# Tuning a minibinder against a Nudix hydrolase domain

Target sequence: MQNMDLHSCKLIADVTVSKSDKVLLVKYTDNNKYDLQKGWFLPNDLLEFGEHPEDAVIRILKNQLGIENVKLTLGDVESFTSNDKSWHIVFHYKTNLSEDTDVVPEKEISETGWFELDSLPDAKEVAHHGWALFTIKTLLK

Starting binder: RPPRPFTEDELRKVAKALARHFGLPVEEAMAVGREVGATERDSYSPLLAHIVALEARAEEKARRQ

Backbone model:
Amino acid sequence: MQNMDLHSCKLIADVTVSKSDKVLLVKYTDNNKYDLQKGWFLPNDLLEFGEHPEDAVIRILKNQLGIENVKLTLGDVESFTSNDKSWHIVFHYKTNLSEDTDVVPEKEISETGWFELDSLPDAKEVAHHGWALFTIKTLLK
Amino acid sequence: RPPRPFTEDELRKVAKALARHFGLPVEEAMAVGREVGATERDSYSPLLAHIVALEARAEEKARRQ
């Protein structure tokens, strides 16, 4: 039985990708990694050991979506303790793609969607009770 | 590959989140983060070094109470 300690922290990065006033959301093919959550997510992953959160976002964009060579801005850092007592730190990045940049979903991604800020999906369709919607509104206000 | 230091603006966002978790003043978390970022010994992962340093500060303050 593993004890919780103060060094046990889930470090996560996500990224709000904009293009032509729309934001990108994704669905993942494997829900085990995401607490069996279903629906729309911001592209995200855990940080690897010692990885800078911006490098994690570079890796996320390349490996999940085939996107490279973008300018990233750290928009917010969130910290919370979940119901299972695990501590989370989430680095919320943002980037804006040129009109000519295409997204190439890789194996991990089952679906992509581009949504206008005034027509985002209902919270029930977004993982973690609409968490991404709050993040989008915070970063793109 | 050594991670790059956070800018002051980035560090404030990080320090605010860490300070909230550990129950420490934001300006103390900032000061620790600047010190850790300046130290070459921890160039592998300044973020982890910042977290560990603040945890130690929080544990020390808890013992005094």

The target was a Nudix hydrolase domain-containing protein from the Bacteroidota/Chlorobiota group. The site combined a largely hydrophobic surface on its strands (Leu74, Val77, Trp87, Phe91), a loop carrying Phe49, Gly50 and His52, and a helix bearing the acidic Glu54 and Asp55. The 65-residue binder met it with an N-terminal loop and helices 1 and 3.

All structures and binding outcomes described here were computed, not measured. Each mutant was made from the best design so far and compared with it. Substitutions always refer to the binder.

## Lys13→Trp

Lys13, in helix 1, lay against the target's Leu74, Gly75 and Val77. Tryptophan brought a large predicted loss, and the binder could no longer be placed with confidence. A rigid double ring may not fit where a slender, flexible chain ran along the strand.

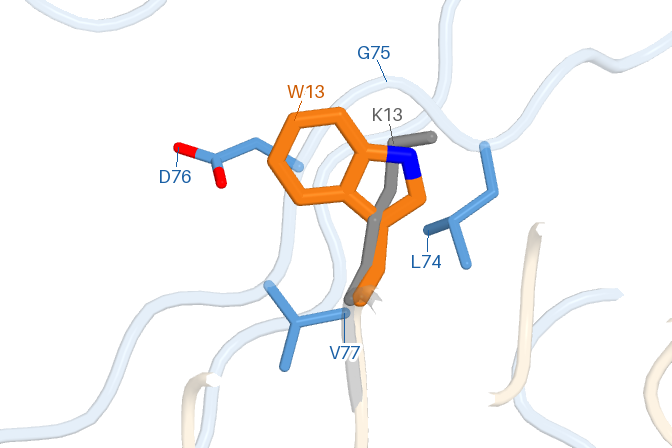
Lys13→Trp, with the old side chain in gray, the new one in orange and target residues Leu74 to Val77 in blue. In every panel, a dashed line is a polar contact in that particular model; the text counts only contacts that most of the models share.

## Phe6→Pro and Ser45→Tyr

Phe6, in the N-terminal loop, rested on the target's His52 and Pro53, while Ser45 in helix 3 met target Gly50. The calculation strongly disfavored this mutant. Pro6 made no lasting contact, and Tyr45 only grazed target His52. Losing the loop's aromatic ring is a plausible cause, though either substitution could have contributed.

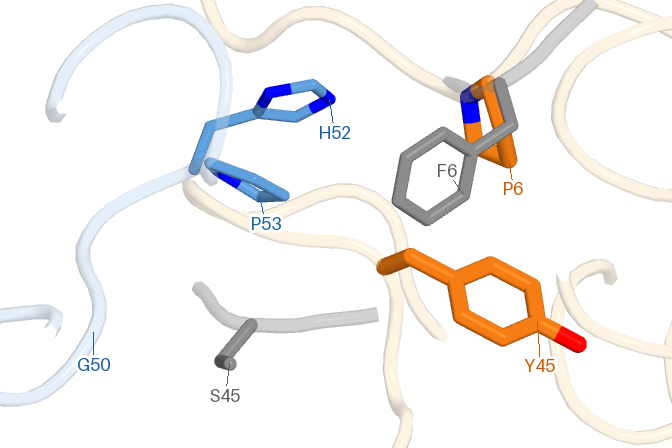
Phe6→Pro and Ser45→Tyr beside target Gly50, His52 and Pro53.

## Leu18→Trp and His21→Leu

Both helix 1 residues touched the target's Trp87, and His21 also hydrogen-bonded to it. The pair was expected to hurt badly. No reliable binding arrangement emerged, so crowding around target Trp87 is only a guess at the cause.

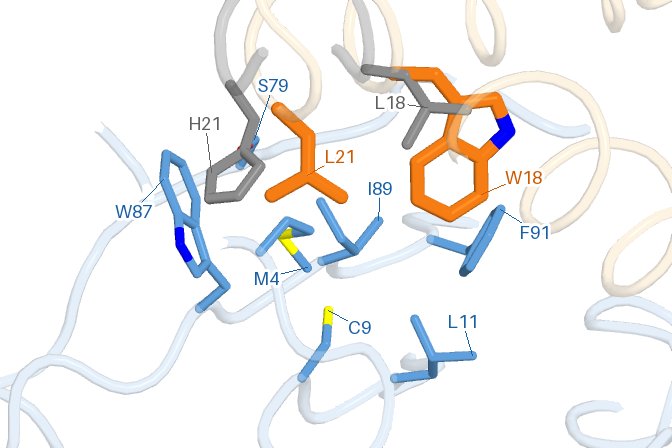
Leu18→Trp and His21→Leu near target residues including Trp87, Ile89 and Phe91.

## Arg4→Asn and Val14→Trp

The loop residue Arg4 leaned on target His52 and formed salt bridges with target Glu54 and Asp55. Val14, in helix 1, just reached the target's Val77 and Phe91. The result was a predicted loss. Asn4 made a backbone hydrogen bond with target His52, and Trp14 settled against target Ile89 and Phe91. The added packing apparently did not make up for the missing salt bridges.

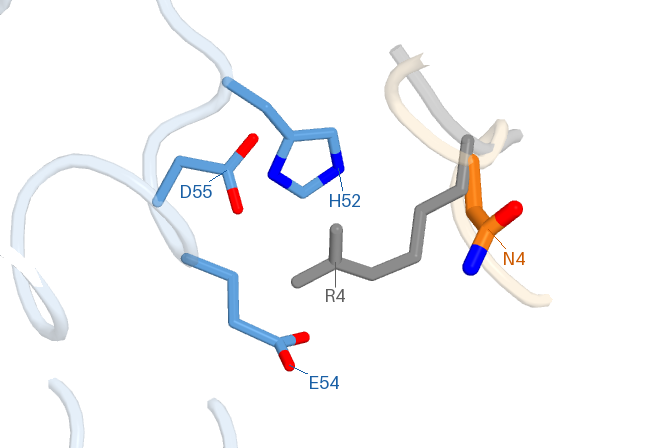
Arg4→Asn with target His52, Glu54 and Asp55.

## Arg1→Gln and Glu10→Tyr

The terminal Arg1 brushed target Asp55. Glu10, in helix 1, touched target Leu74 and sat near the like charge of target Glu54. Replacing both gave a large predicted loss. Gln1 had no stable partner, while Tyr10 contacted the target's His52, Pro53, Leu74 and Phe91. Binder Phe6 lost its hold on the first two of these, suggesting that the tyrosine competed with an existing ring for the same surface.

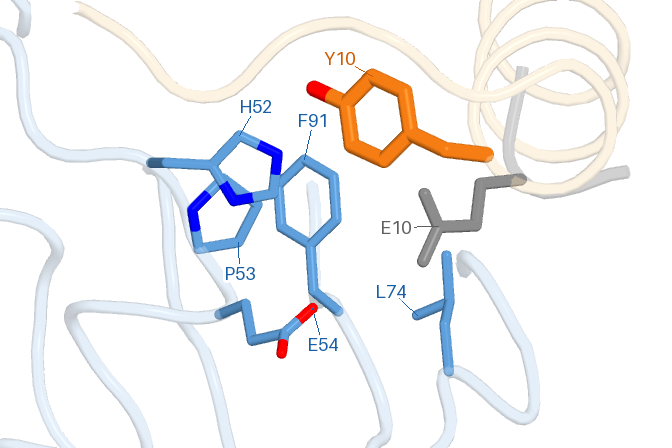
Glu10→Tyr among target His52, Pro53, Glu54, Leu74 and Phe91.

## His21→Ser and Val52→Thr

His21 packed against and hydrogen-bonded to target Trp87, whereas Val52 in helix 3 had no regular contact. Predicted binding was essentially unchanged, and the mutant was not kept. Ser21 touched target Met4 and hydrogen-bonded to target Ser79, and Thr52 skimmed target Leu6. One polar contact may simply have stood in for another.

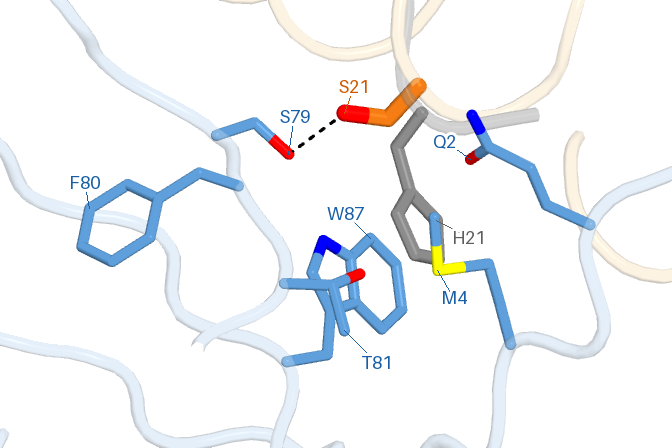
His21→Ser with nearby target residues, including Met4, Ser79 and Trp87.

## Lys13→Arg and Leu48→Thr

Lys13 spanned the target's Leu74, Gly75 and Val77, and Leu48 in helix 3 touched target Phe49. This pair was heavily disfavored by the calculation. Arg13 hydrogen-bonded to the backbone of target Gly75 but no longer packed against the leucine or valine, and Thr48 made no sustained contact. Lost hydrophobic packing is a likely reason, as keeping a charge does not guarantee keeping a fit.

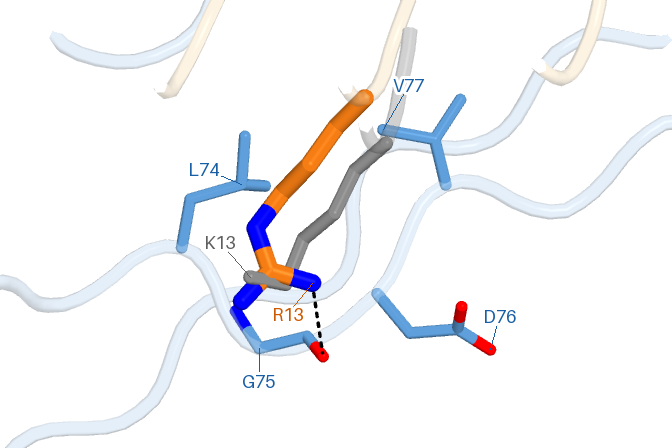
Lys13→Arg along target residues Leu74 to Val77.

## Glu55→Trp

Glu55, in helix 3, touched target His7 and hydrogen-bonded to it. Tryptophan here was expected to hurt. It lay against the target's Met4 and Trp87 instead, and binder Leu48 came away from target Phe49. The bulky ring may have cost a useful polar contact while unsettling its helix.

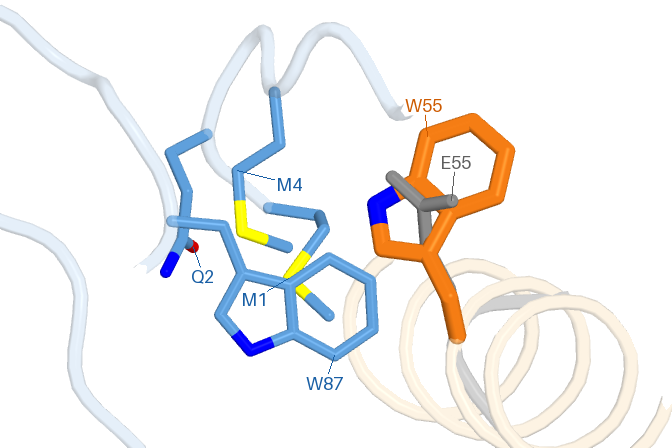
Glu55→Trp near target Met4 and Trp87, with the old binder overlaid on the new pose.

## Arg4→Glu and Glu55→Lys

These charge reversals replaced Arg4, paired with target Glu54 and Asp55, and Glu55, bonded to target His7. The calculation disfavored them. The binder shifted, leaving Glu4 without a steady partner and Lys55 against target Trp87. Repulsion between Glu4 and the target's acidic pair probably played a part.

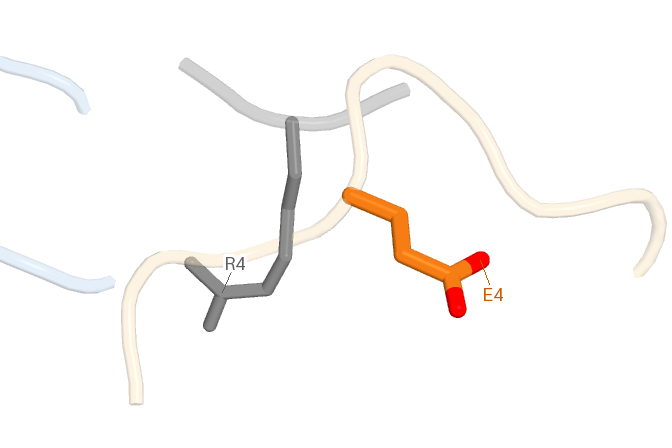
Arg4→Glu, with the old binder overlaid on the new pose and no target residue near enough to draw.

## Pro5→Lys

Pro5 sat between Arg4 and Phe6 in the binder's loop, with no consistent target contact. Lysine produced a predicted gain, making this the best design so far. Lys5 only brushed target His52, but its neighbor Arg4 added packing against target Asp55. A freer backbone may have let the loop settle, or the extra positive charge may have suited the acidic surroundings.

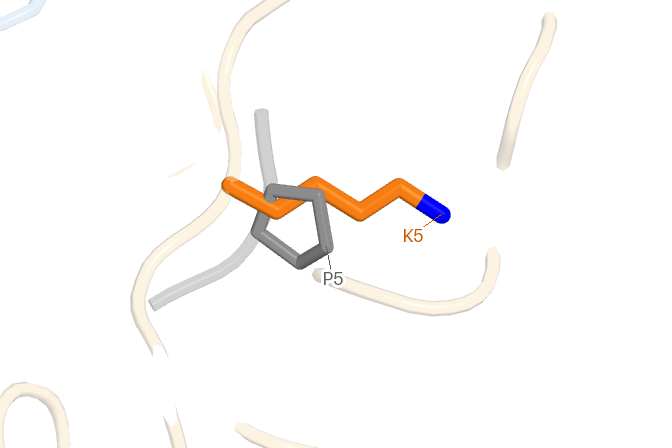
Pro5→Lys, with no target residue close enough to show.

## Phe22→Ile

Phe22, in helix 1, lay against target Trp87. Its replacement led to a large predicted loss. Ile22 still touched that tryptophan and contacts appeared elsewhere, but binder Ser45 and Leu48 lost their packing on target Gly50 and Phe49, respectively. Exchanging a flat ring for a branched side chain may have reseated the binder at the expense of helix 3.

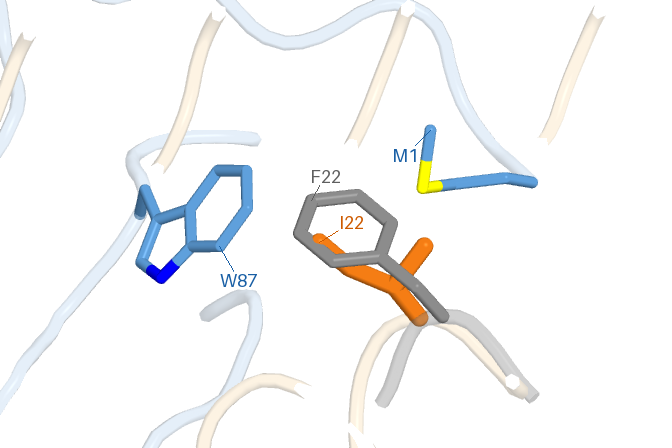
Phe22→Ile beside target Met1 and Trp87, with the old binder superimposed on the new pose.

## Phe6→Ile and Ile51→Val

Phe6 covered the target's His52 and Pro53, and Ile51 in helix 3 touched target Leu6 and Trp87. The smaller pair was expected to hurt considerably. The binder moved: Ile6 had no lasting contact, and Val51 met target Trp87 and Ile89. As with proline, removing the ring left position 6 disengaged, although neither mutant isolated that effect.

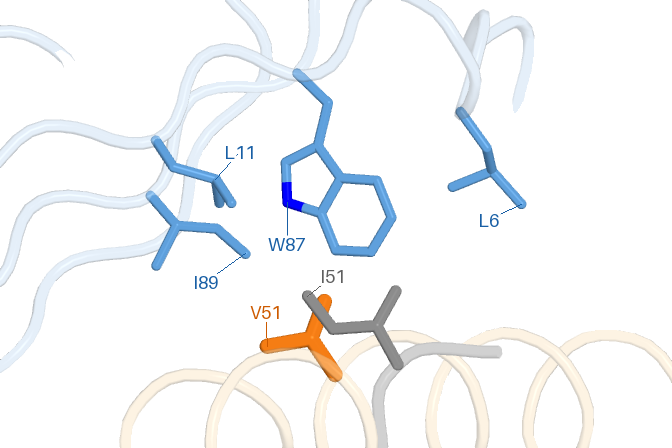
Ile51→Val with target Leu6, Leu11, Trp87 and Ile89.

## Ala17→Val and Leu48→Ile

Ala17, in helix 1, touched target Val77, while Leu48 at this stage contacted target Phe49 and Gly50. The calculation favored the pair, and both joined Lys5 in the best design so far.

Val17 stayed on target Val77 and Ile48 on target Phe49. Binder Tyr44 now packed against target Gly50, and binder Ser45 hydrogen-bonded to that glycine's backbone, though binder His21 lost its hydrogen bond to target Trp87. A fuller fit on the strand or a better grip on the loop could explain the result, and neither substitution can be credited alone.

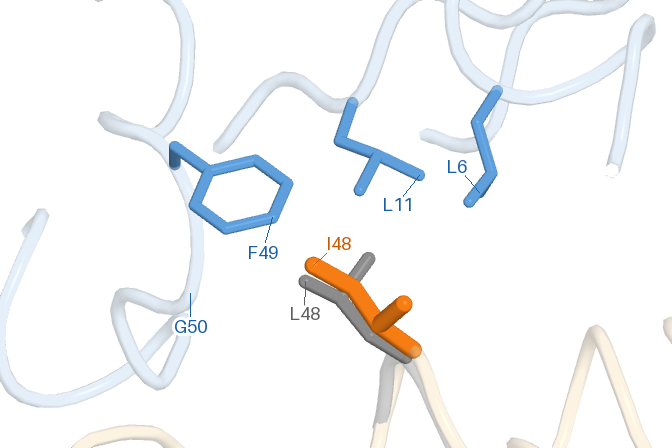
Leu48→Ile with target Leu6, Leu11, Phe49 and Gly50.

## Leu24→Phe

Leu24 lay in a binder loop without a stable target contact. The substitution was neutral in the calculation and was not carried forward. Phe24 did not engage the target either, which probably explains why it mattered so little.

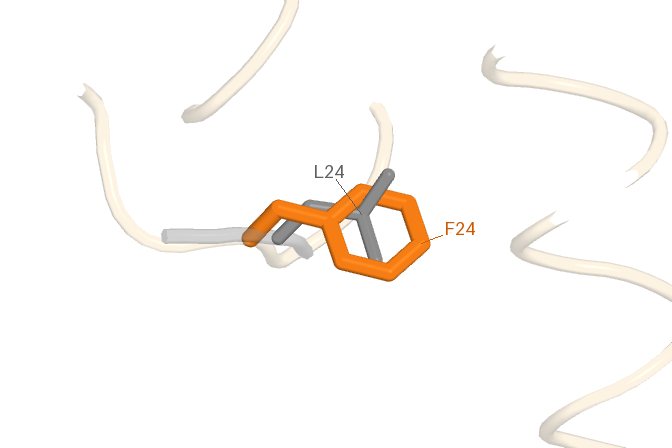
Leu24→Phe, with no target residue within drawing range.

## Arg4→Phe

Arg4 packed against the target's His52, Glu54 and Asp55, forming salt bridges with both acids. Phenylalanine caused a large predicted loss. The ring still touched target His52 and Glu54 but could not pair with a charge, and binder Ser45 lost its hydrogen bonds to target Gly50. With the asparagine and glutamate mutants, this single substitution suggests that position 4 needs positive charge as well as packing.

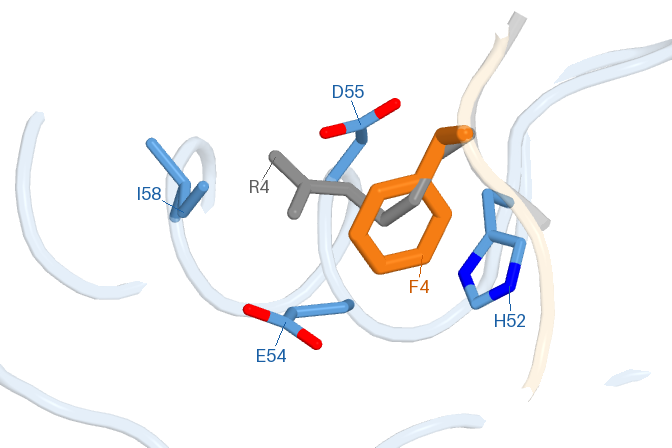
Arg4→Phe facing target His52, Glu54, Asp55 and Ile58.

## Pro46→Thr and Ile48→Leu

In helix 3, Pro46 had no steady target contact, and Ile48, here returned to the original leucine, touched target Phe49. Together the substitutions were expected to help, and both were kept.

Neither new residue held a lasting contact, so the local picture does not explain the outcome. Farther away, binder Arg1 gained a salt bridge with target Glu48 and binder Phe6 reached target Phe91, while some other contacts lapsed. Removing the proline may have subtly altered how the binder sat.

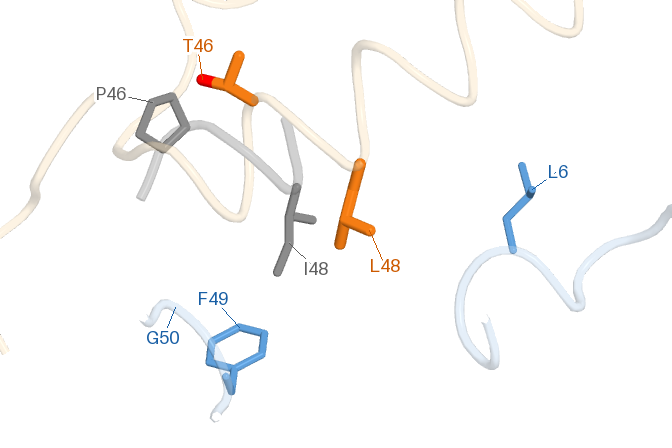
Pro46→Thr and Ile48→Leu near target Leu6, Phe49 and Gly50.

## The final design

The overall best design carried Pro5→Lys, Ala17→Val and Pro46→Thr, for a large predicted gain over the start, and its interface was modelled with confidence.

Final binder: RPPRKFTEDELRKVAKVLARHFGLPVEEAMAVGREVGATERDSYSTLLAHIVALEARAEEKARRQ

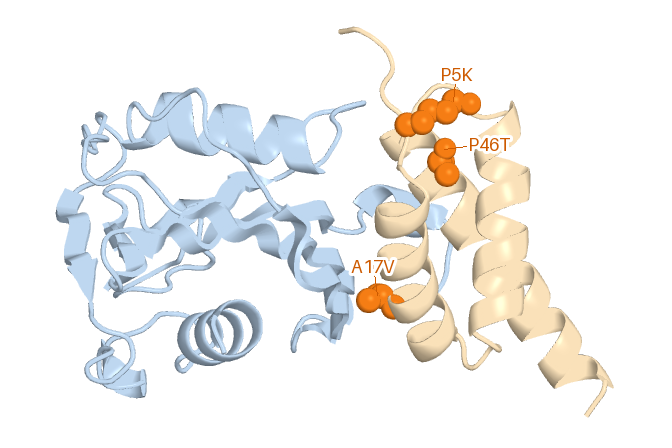
The final complex, with the target in pale blue, the binder in pale orange and side chains that differ from the start as orange spheres.

## What this target wants from a binder

The predictions favor a positively charged N-terminal loop, with Arg4 bridging target Glu54 and Asp55, Arg1 reaching target Glu48, and lysine rather than proline at position 5. They also point to an aromatic ring at position 6, against target Pro53 and Phe91.

On the target's strands, they favor close hydrophobic packing from helix 1: the slim chain of Lys13 over target Leu74 and Val77, compact valines at 14 and 17, and Leu18 and the aromatic Phe22 on target Trp87. Position 21 appeared to tolerate a smaller polar residue. From helix 3, Tyr44 covered target Phe49 and Gly50, while binder Leu47 met target Leu11 and Phe91, and binder Ile51 met target Leu6 and Trp87. Thr46 and Leu48 were favored as a pair, without steady contacts of their own.

The calculations argue against removing the charge at position 4, replacing the rings at 6 or 22, or putting tryptophan at 13 or 55. Large aromatics at 10, 14, 18 and 45 also appeared only in disfavored mutants, though always alongside another substitution. New contacts were often a poor predicted trade when existing ones were lost.